Researcher: The chemical problem at this site is how to cover hydrophobic side chains spread over helices, strands and loops, while finding partners for the charges and backbone groups among them. The target is a DUF2922 domain-containing protein from Clostridiaceae, possibly just one domain of it.

The target sequence is: MNTLTMTFLTKEGKKWNLRLPKVREDILDEEVEALMSAIISKNVLFDGEKELVDIESASINREEELIA

The starting binder, a minibinder of 93 residues, is: GEITLSDDEIIDLFEKEFPGDKEFIKIVKEYIKERKKSPKYKTKKEVEKILKNLKKKMDKDIYRILKESFGYSDKEVKKVMYLMLLALLLPPD

Co-folded model of the target and the binder:
């Protein structure tokens, strides 16, 4: 299973992660960046105190499944 | 008054919303473990209010990216929304 970890920066310079499971194997960097930018610009993950202001990084962790 | 939800009550809320989805519940449990700094959770009513607000903020553009670029089904987009809810309840620090 491919898990995408998106790391954002808060206004205070702290990191905030969001993980998405079952990401397409052929996902493009620009598609990930588009999602992260939209999350930031629309304040989707605003909690009233911490505000996301930038993209820090994104990584995909791939787990190899055992043969059935 | 209502009391704040425990880890188990949060997990139960996710299990009720996604019944029988062992893989997703495992992901939720791992997420909770990774952010375990004795956080003070919200009450059930506060969680429902946060979820309602999150549904409004996941507008057509966010939904389109998840469906069209990431290839998620409607059910998978709902899971993403609930992972965002979990992130809001358990801020990383």
């Amino acid at each position: 299973m491919n898990t995408l970890t998106m790391t954002f920066l808060t206004k205070e310079g702290k990191k905030w992660n969001l993980r998405l499971p079952k990401v397409r194997e052929d996902i493009l960097d620009e598609e990930v960046e588009a999602l992260m930018s939209a999350i930031i610009s629309k304040n989707v993950l605003f909690d009233g105190e911490k505000e996301l202001v930038d993209i820090e990084s994104a990584s995909i962790n791939r787990e190899e499944e055992l043969i059935a | 008054g209502e009391i704040t939800l425990s880890d188990d009550e949060i997990i139960d809320l996710f299990e009720k919303e996604f019944p029988g989805d062992k893989e997703f519940i495992k992901i939720v449990k791992e997420y909770i473990k990774e952010r375990k700094k004795s956080p003070k959770y919200k009450t059930k009513k506060e969680v429902e209010k946060i979820l309602k607000n999150l549904k409004k903020k996941m507008d057509k553009d966010i939904y389109r990216i998840l469906k069209e670029s990431f290839g998620y089904s409607d059910k998978e987009v709902k899971k993403v929304m609930y992972l965002m809810l979990l992130a809001l309840l358990l801020p990383p620090d």

Modeller: All the structures and binding changes here are a computational model's predictions, not observations. Every edit is to the binder, and each mutant is compared with the template, the best design so far.

Researcher: What does L54N+K57A+M58I+L88F do?

Modeller: It comes out behind in the prediction. In the binder's helix 3, L54 packs against target V44, while K57 rests on target N43 and V44 and hydrogen-bonds to the N43 backbone. Asparagine and alanine keep none of this, and I58 finds no steady partner. F88 in helix 5 adds target F46, apparently too little to compensate.

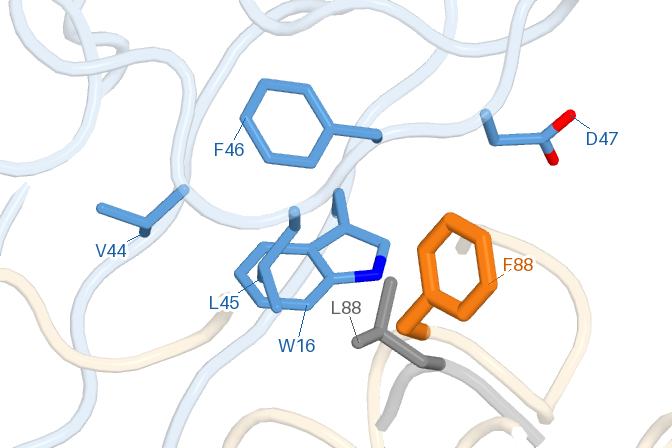
L88F beside target W16, V44, L45, F46 and D47, with the old side chain gray, the new one orange and target residues blue. These views use one predicted model apiece and draw its polar contacts as dashes; the text counts only contacts that most of the models share.

Researcher: And Y31F+S69V?

Modeller: Predicted affinity is about the same, so the template stays. In helix 2, F31 settles against target T3 and R19, where tyrosine made only glancing contact. In helix 4, V69 keeps serine's contacts with target R24 and E31. The bond to R24 involves backbone, which may explain the tolerance.

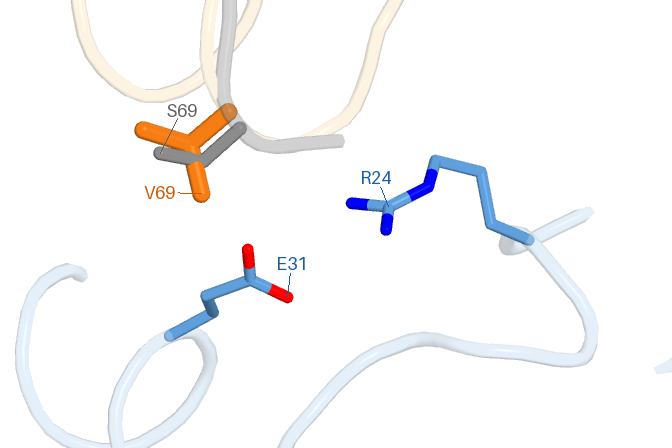
S69V with target R24 and E31.

Researcher: How does Y72I+L83K fare?

Modeller: The predicted effect is strongly negative. Binder loop residue Y72 hydrogen-bonds to the backbone of target P21, which isoleucine's side chain cannot do, though it reaches target L20 and V23. In helix 5, K83 gives up leucine's packing on P21 and brings a positive charge near target R19. Binder I27 also leaves P21, so that proline loses much of its cover.

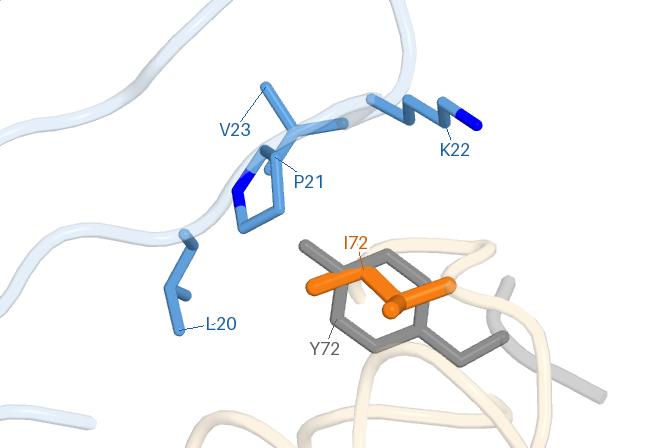
Y72I with target L20, P21, K22 and V23.

Researcher: What about E23Y+K57M+L66D+D93Y?

Modeller: It falls far behind in the prediction, with no reliable bound arrangement to inspect. The edits remove the charge that binder E23 pairs with target K22, take away K57's hydrogen-bonding group, and put a carboxylate where helix 4's L66 meets target L35. Burying that charge could be costly, but the causes cannot be separated.

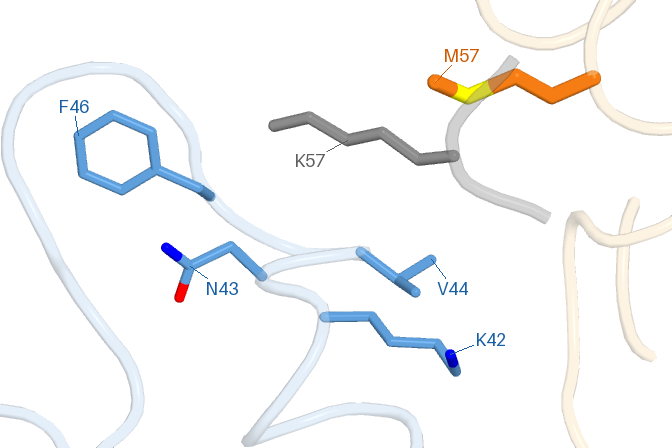
K57M, laid onto the template's pose, with target K42, N43, V44 and F46.

Researcher: What happens with E34R+K57R+I62A+E76R?

Modeller: Predicted affinity is lower. Binder I62, in helix 4, fits among target A38, I39, K42 and V44, and alanine is too short to fill that space. Helix 2 loses the salt bridge from E34 to target R19. R57 retains the bond to target N43 and R76 reaches the target backbone at P21 and K22, but the losses seem to dominate.

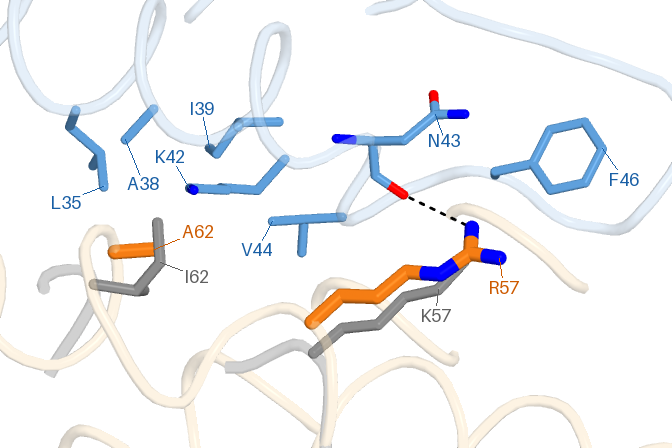
K57R and I62A with target L35, A38, I39, K42, N43, V44 and F46.

Researcher: And E34Y+V80E?

Modeller: The predicted effect is large and negative. Binder Y34 only brushes target R19, where glutamate formed a salt bridge. In helix 5, E80 still lies against target L20, as valine did, but now presses a charge onto a hydrocarbon surface. Either could hurt.

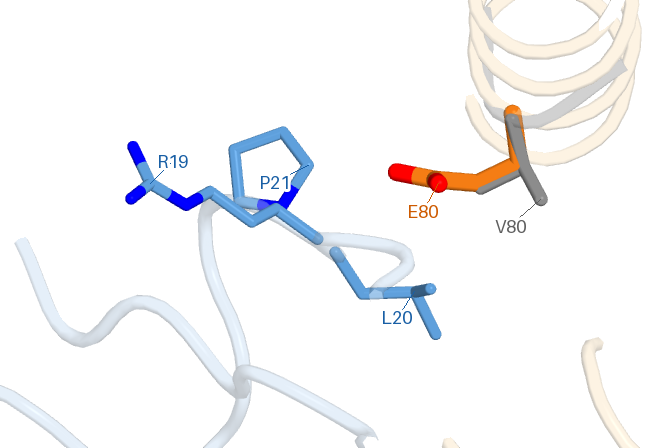
V80E with target R19, L20 and P21.

Researcher: Where does R35N+I62V+L66V+A87F land?

Modeller: Far behind in the prediction. Binder R35, in helix 2, hydrogen-bonds to the backbone of target strand residue N17, and the shorter asparagine loses that link. V62 holds only target A38, while V66 still meets target L35. In helix 5, F87 spreads over target W16, N17, L18, L45 and L52, far beyond alanine's reach, so extra contact in one place does not guarantee an overall gain.

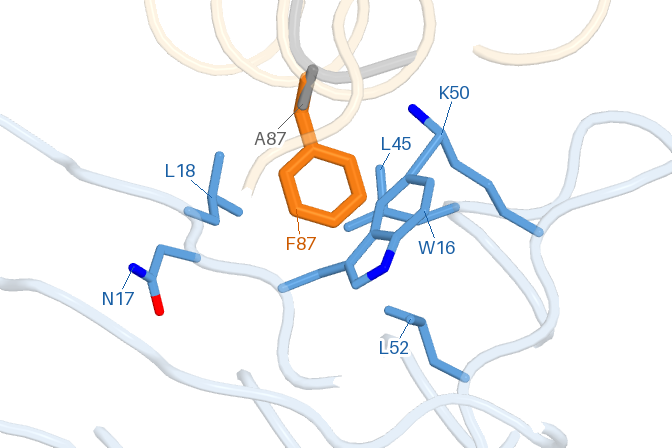
A87F with target W16, N17, L18, L45, K50 and L52.

Researcher: What does E34R+F70L give?

Modeller: Lower predicted affinity. Binder R34 sits beside target R19, turning an attraction into a likely repulsion. Binder F70, in helix 4, occupies a pocket lined by target L4, I27, E31, V32 and L35, of which leucine keeps I27 and L35. This pair cannot tell us whether the smaller side chain itself costs anything.

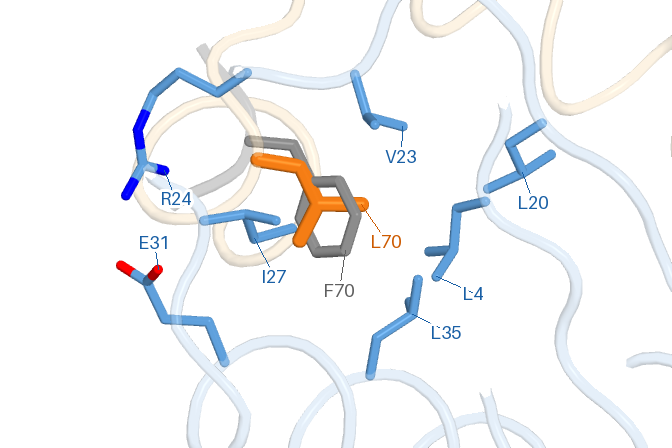
F70L with target L4, L20, V23, R24, I27, E31 and L35.

Researcher: And E23D+F70Y?

Modeller: This mutant comes out behind in the prediction. Aspartate keeps the charge at binder position 23 in helix 2, but seems too short to hold target K22. Y70 hydrogen-bonds to the target backbone at E31 and V32 while losing the packing on L4 and V32, and a hydroxyl may be a poor fit in so oily a pocket.

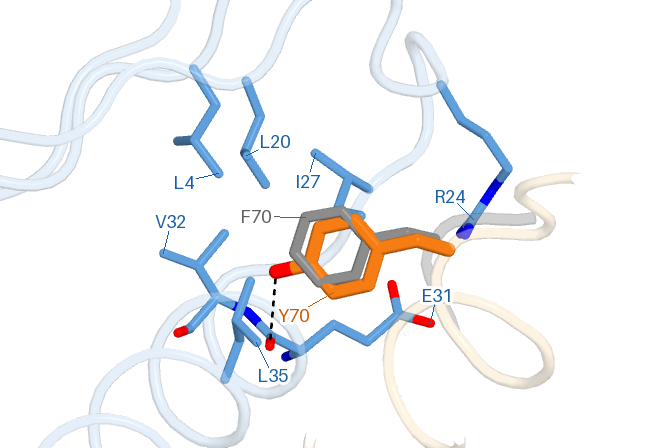
F70Y with target L4, L20, R24, I27, E31, V32 and L35.

Researcher: How about E23K+F70W?

Modeller: Predicted affinity is much lower. Binder K23 trades the salt bridge with target K22 for one with target E65. W70 keeps phenylalanine's partners and adds target L20 and V23, so contacts alone do not explain the drop. Crowding by the larger ring and the charge reversal are both candidates.

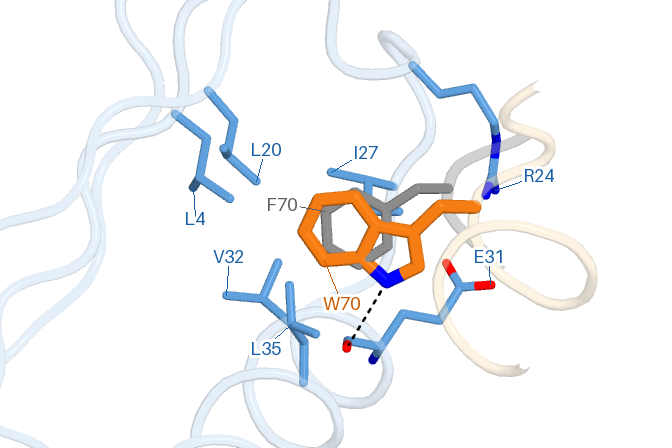
F70W with target L4, L20, R24, I27, E31, V32 and L35.

Researcher: What comes of E30R+Y31E+F70L+P91S?

Modeller: It comes out ahead in the prediction and becomes the template. Two largely idle positions in helix 2 gain salt bridges: binder R30 with target E63, and binder E31 with target R19. Loop residue S91 hydrogen-bonds to target W16, which proline only grazed. L70 sits against target V23, I27 and L35, with a backbone-to-backbone bond to R24. Since F70L also appeared in a losing mutant, the new polar pairs are a plausible source of the gain, though no edit is isolated.

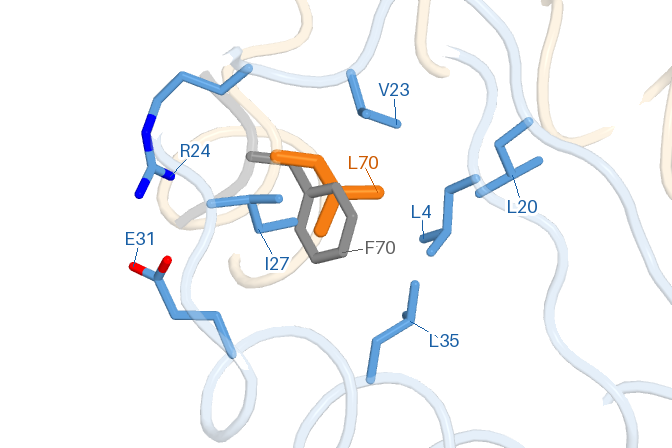
F70L with target L4, L20, V23, R24, I27, E31 and L35.

Researcher: On that template, what does I62S+M84L do?

Modeller: The predicted effect is heavily negative, and no dependable pose emerges. Serine puts a small polar group where binder I62 filled a largely hydrophobic space. In helix 5, M84 lies against target L18 and L45, and branched leucine may fit differently from flexible methionine. Without a pose, both explanations are tentative.

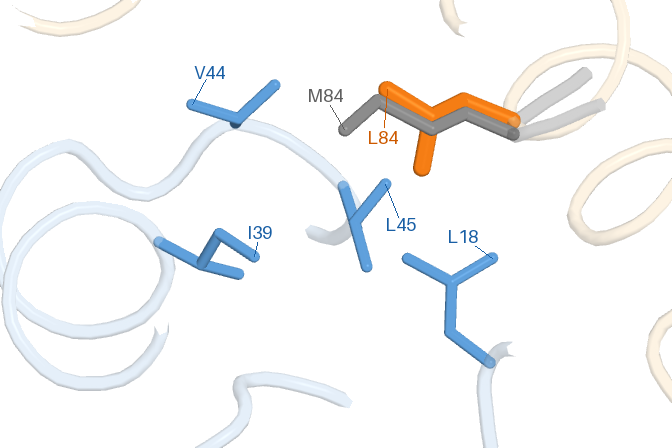
M84L with target L18, I39, V44 and L45.

Researcher: And P39K+L88V?

Modeller: Predicted affinity is higher, and both edits join the template. Binder loop position 39 has no steady target contact before or after. V88 touches target L45 and F46, where leucine touched W16 and L45. In helix 3, N53 now hydrogen-bonds to the backbone of target V44 and rests on D47, and L54 reaches target L45. The smaller valine may let that helix settle closer, although an indirect effect of P39K is possible.

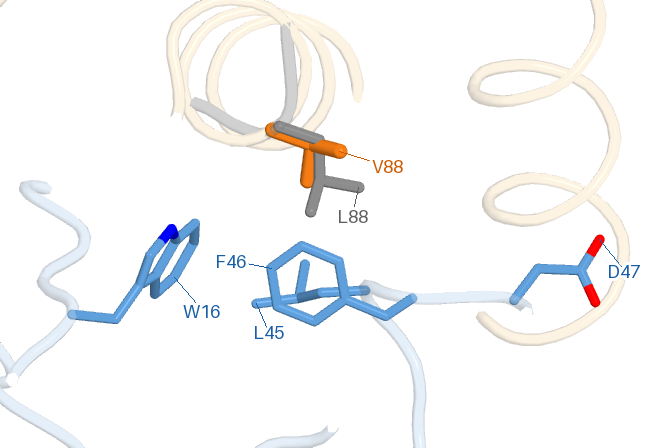
L88V with target W16, L45, F46 and D47.

Researcher: What about R35K+M58Y?

Modeller: It trails far behind in the prediction. Binder R35 bonds to both the side chain and backbone of target N17, while lysine, lacking arginine's broad array of donors, loses the backbone bond. Loop residue Y58 finds no steady partner where methionine brushed target V44, and binder N53 and K57 lose their bonds to the target backbone at V44 and F46, respectively.

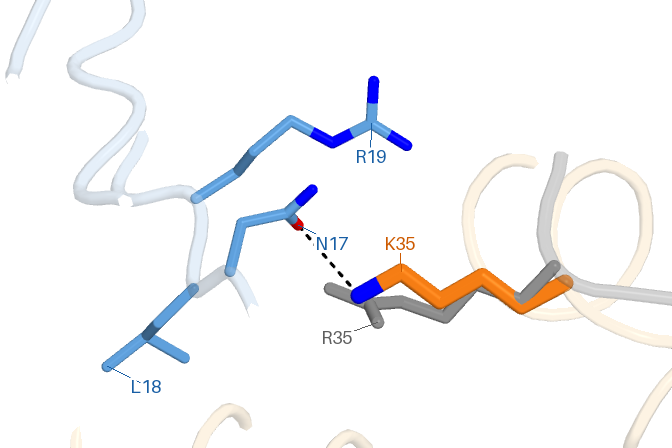
R35K with target N17, L18 and R19.

Researcher: How does R30K+R35A+L54I+D93N compare?

Modeller: Predicted affinity drops sharply. Binder K30 preserves the salt bridge to target E63, and loop position 93 remains marginal. A35, however, cannot bond to target N17, and neighbouring E34 loses target R19. I54 only skims target V44 and L45, which leucine packed against, and binder N53 lets go as well.

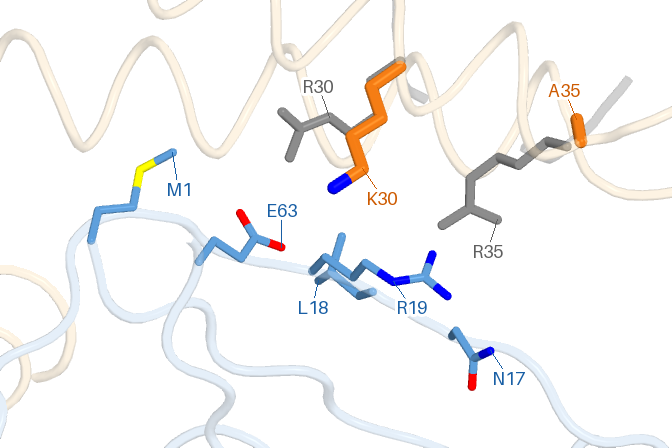
R35A and R30K with target M1, N17, L18, R19 and E63.

Researcher: And L54I+D61E?

Modeller: The predicted effect is roughly neutral, and the template is kept. Binder I54 again makes only light contact with target V44 and L45, while E61 in helix 4 maintains aspartate's salt bridge to target K42. L54I therefore seems tolerable, which points toward R35A as the likelier problem in the previous mutant.

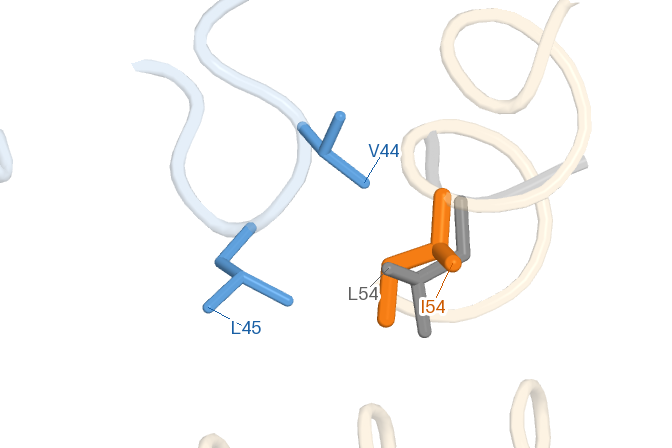
L54I with target V44 and L45.

Researcher: What does R35Y+N53K do?

Modeller: The prediction puts it a long way behind. Binder Y35 leans on target R19 and abandons the bonds to N17. K53 gains a salt bridge with target D47 but gives up the V44 backbone, and binder K57 loses the backbone of target F46. A new charge pair apparently does not make up for those hydrogen bonds.

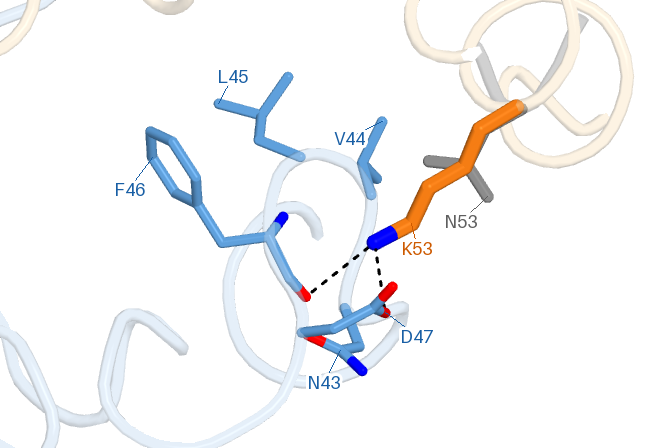
N53K with target N43, V44, L45, F46 and D47.

Researcher: And L54R+I62V?

Modeller: Predicted affinity is far lower. Binder R54 bonds to the target backbone at V44 and L45 and pairs with D47, but binder N53 and K57 lose their bonds to that loop, so arginine may simply displace them. V62 loses isoleucine's packing on target A38, K42 and V44, echoing the other mutants that shrink this position.

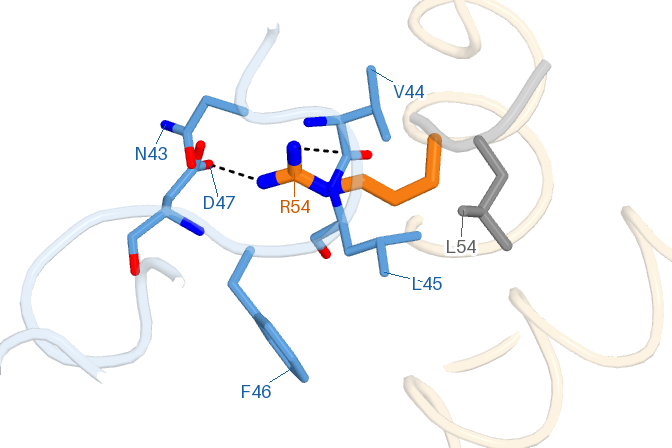
L54R with target N43, V44, L45, F46 and D47.

Researcher: Which design is best overall?

Modeller: The template carrying E30R+Y31E+P39K+F70L+L88V+P91S. It comes out ahead of the start in the prediction, with a confidently modelled interface.

Its sequence is: GEITLSDDEIIDLFEKEFPGDKEFIKIVKREIKERKKSKKYKTKKEVEKILKNLKKKMDKDIYRILKESLGYSDKEVKKVMYLMLLAVLLSPD

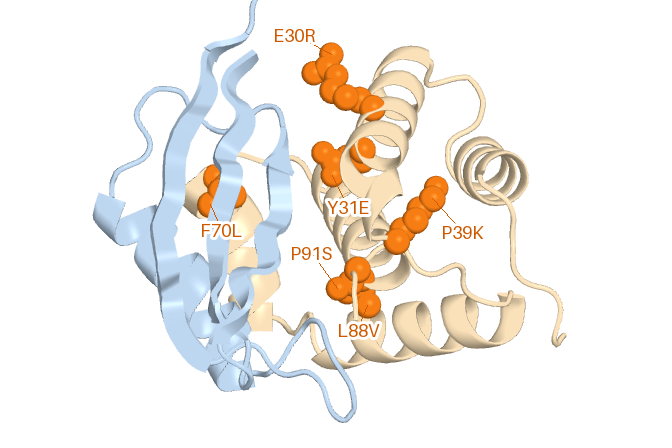
The whole final complex, with the target pale blue, the binder pale orange and the side chains that differ from the start as orange spheres.

Researcher: So what does this target want from a binder?

Modeller: The predictions favor a hydrophobic centre with well-matched polar edges, though grouped edits make each assignment an inference. In the centre, they favor binder I62 against target A38, K42 and V44, L66 against target L35, and leucine or phenylalanine at 70. Binder V80, L83, M84 and V88 cover target L20, P21, L18 and L45 with nonpolar side chains.

Along the target's strands, they favor arginine at binder 35 for N17, glutamates at 31 and 34 for R19, and a positive charge at 30 for E63. Binder E23 pairs with target K22, and acids at 59 and 61 with target K42. Binder N53, K57 and Y72 supply hydrogen bonds to the target backbone, and S91 bonds to target W16 and K50.

The predictions argue against shrinking binder I62, replacing R35, removing the glutamates at 23 and 34, enlarging position 70, or putting charges on the hydrophobic face. Added contacts tend not to pay when they come at the expense of these existing ones.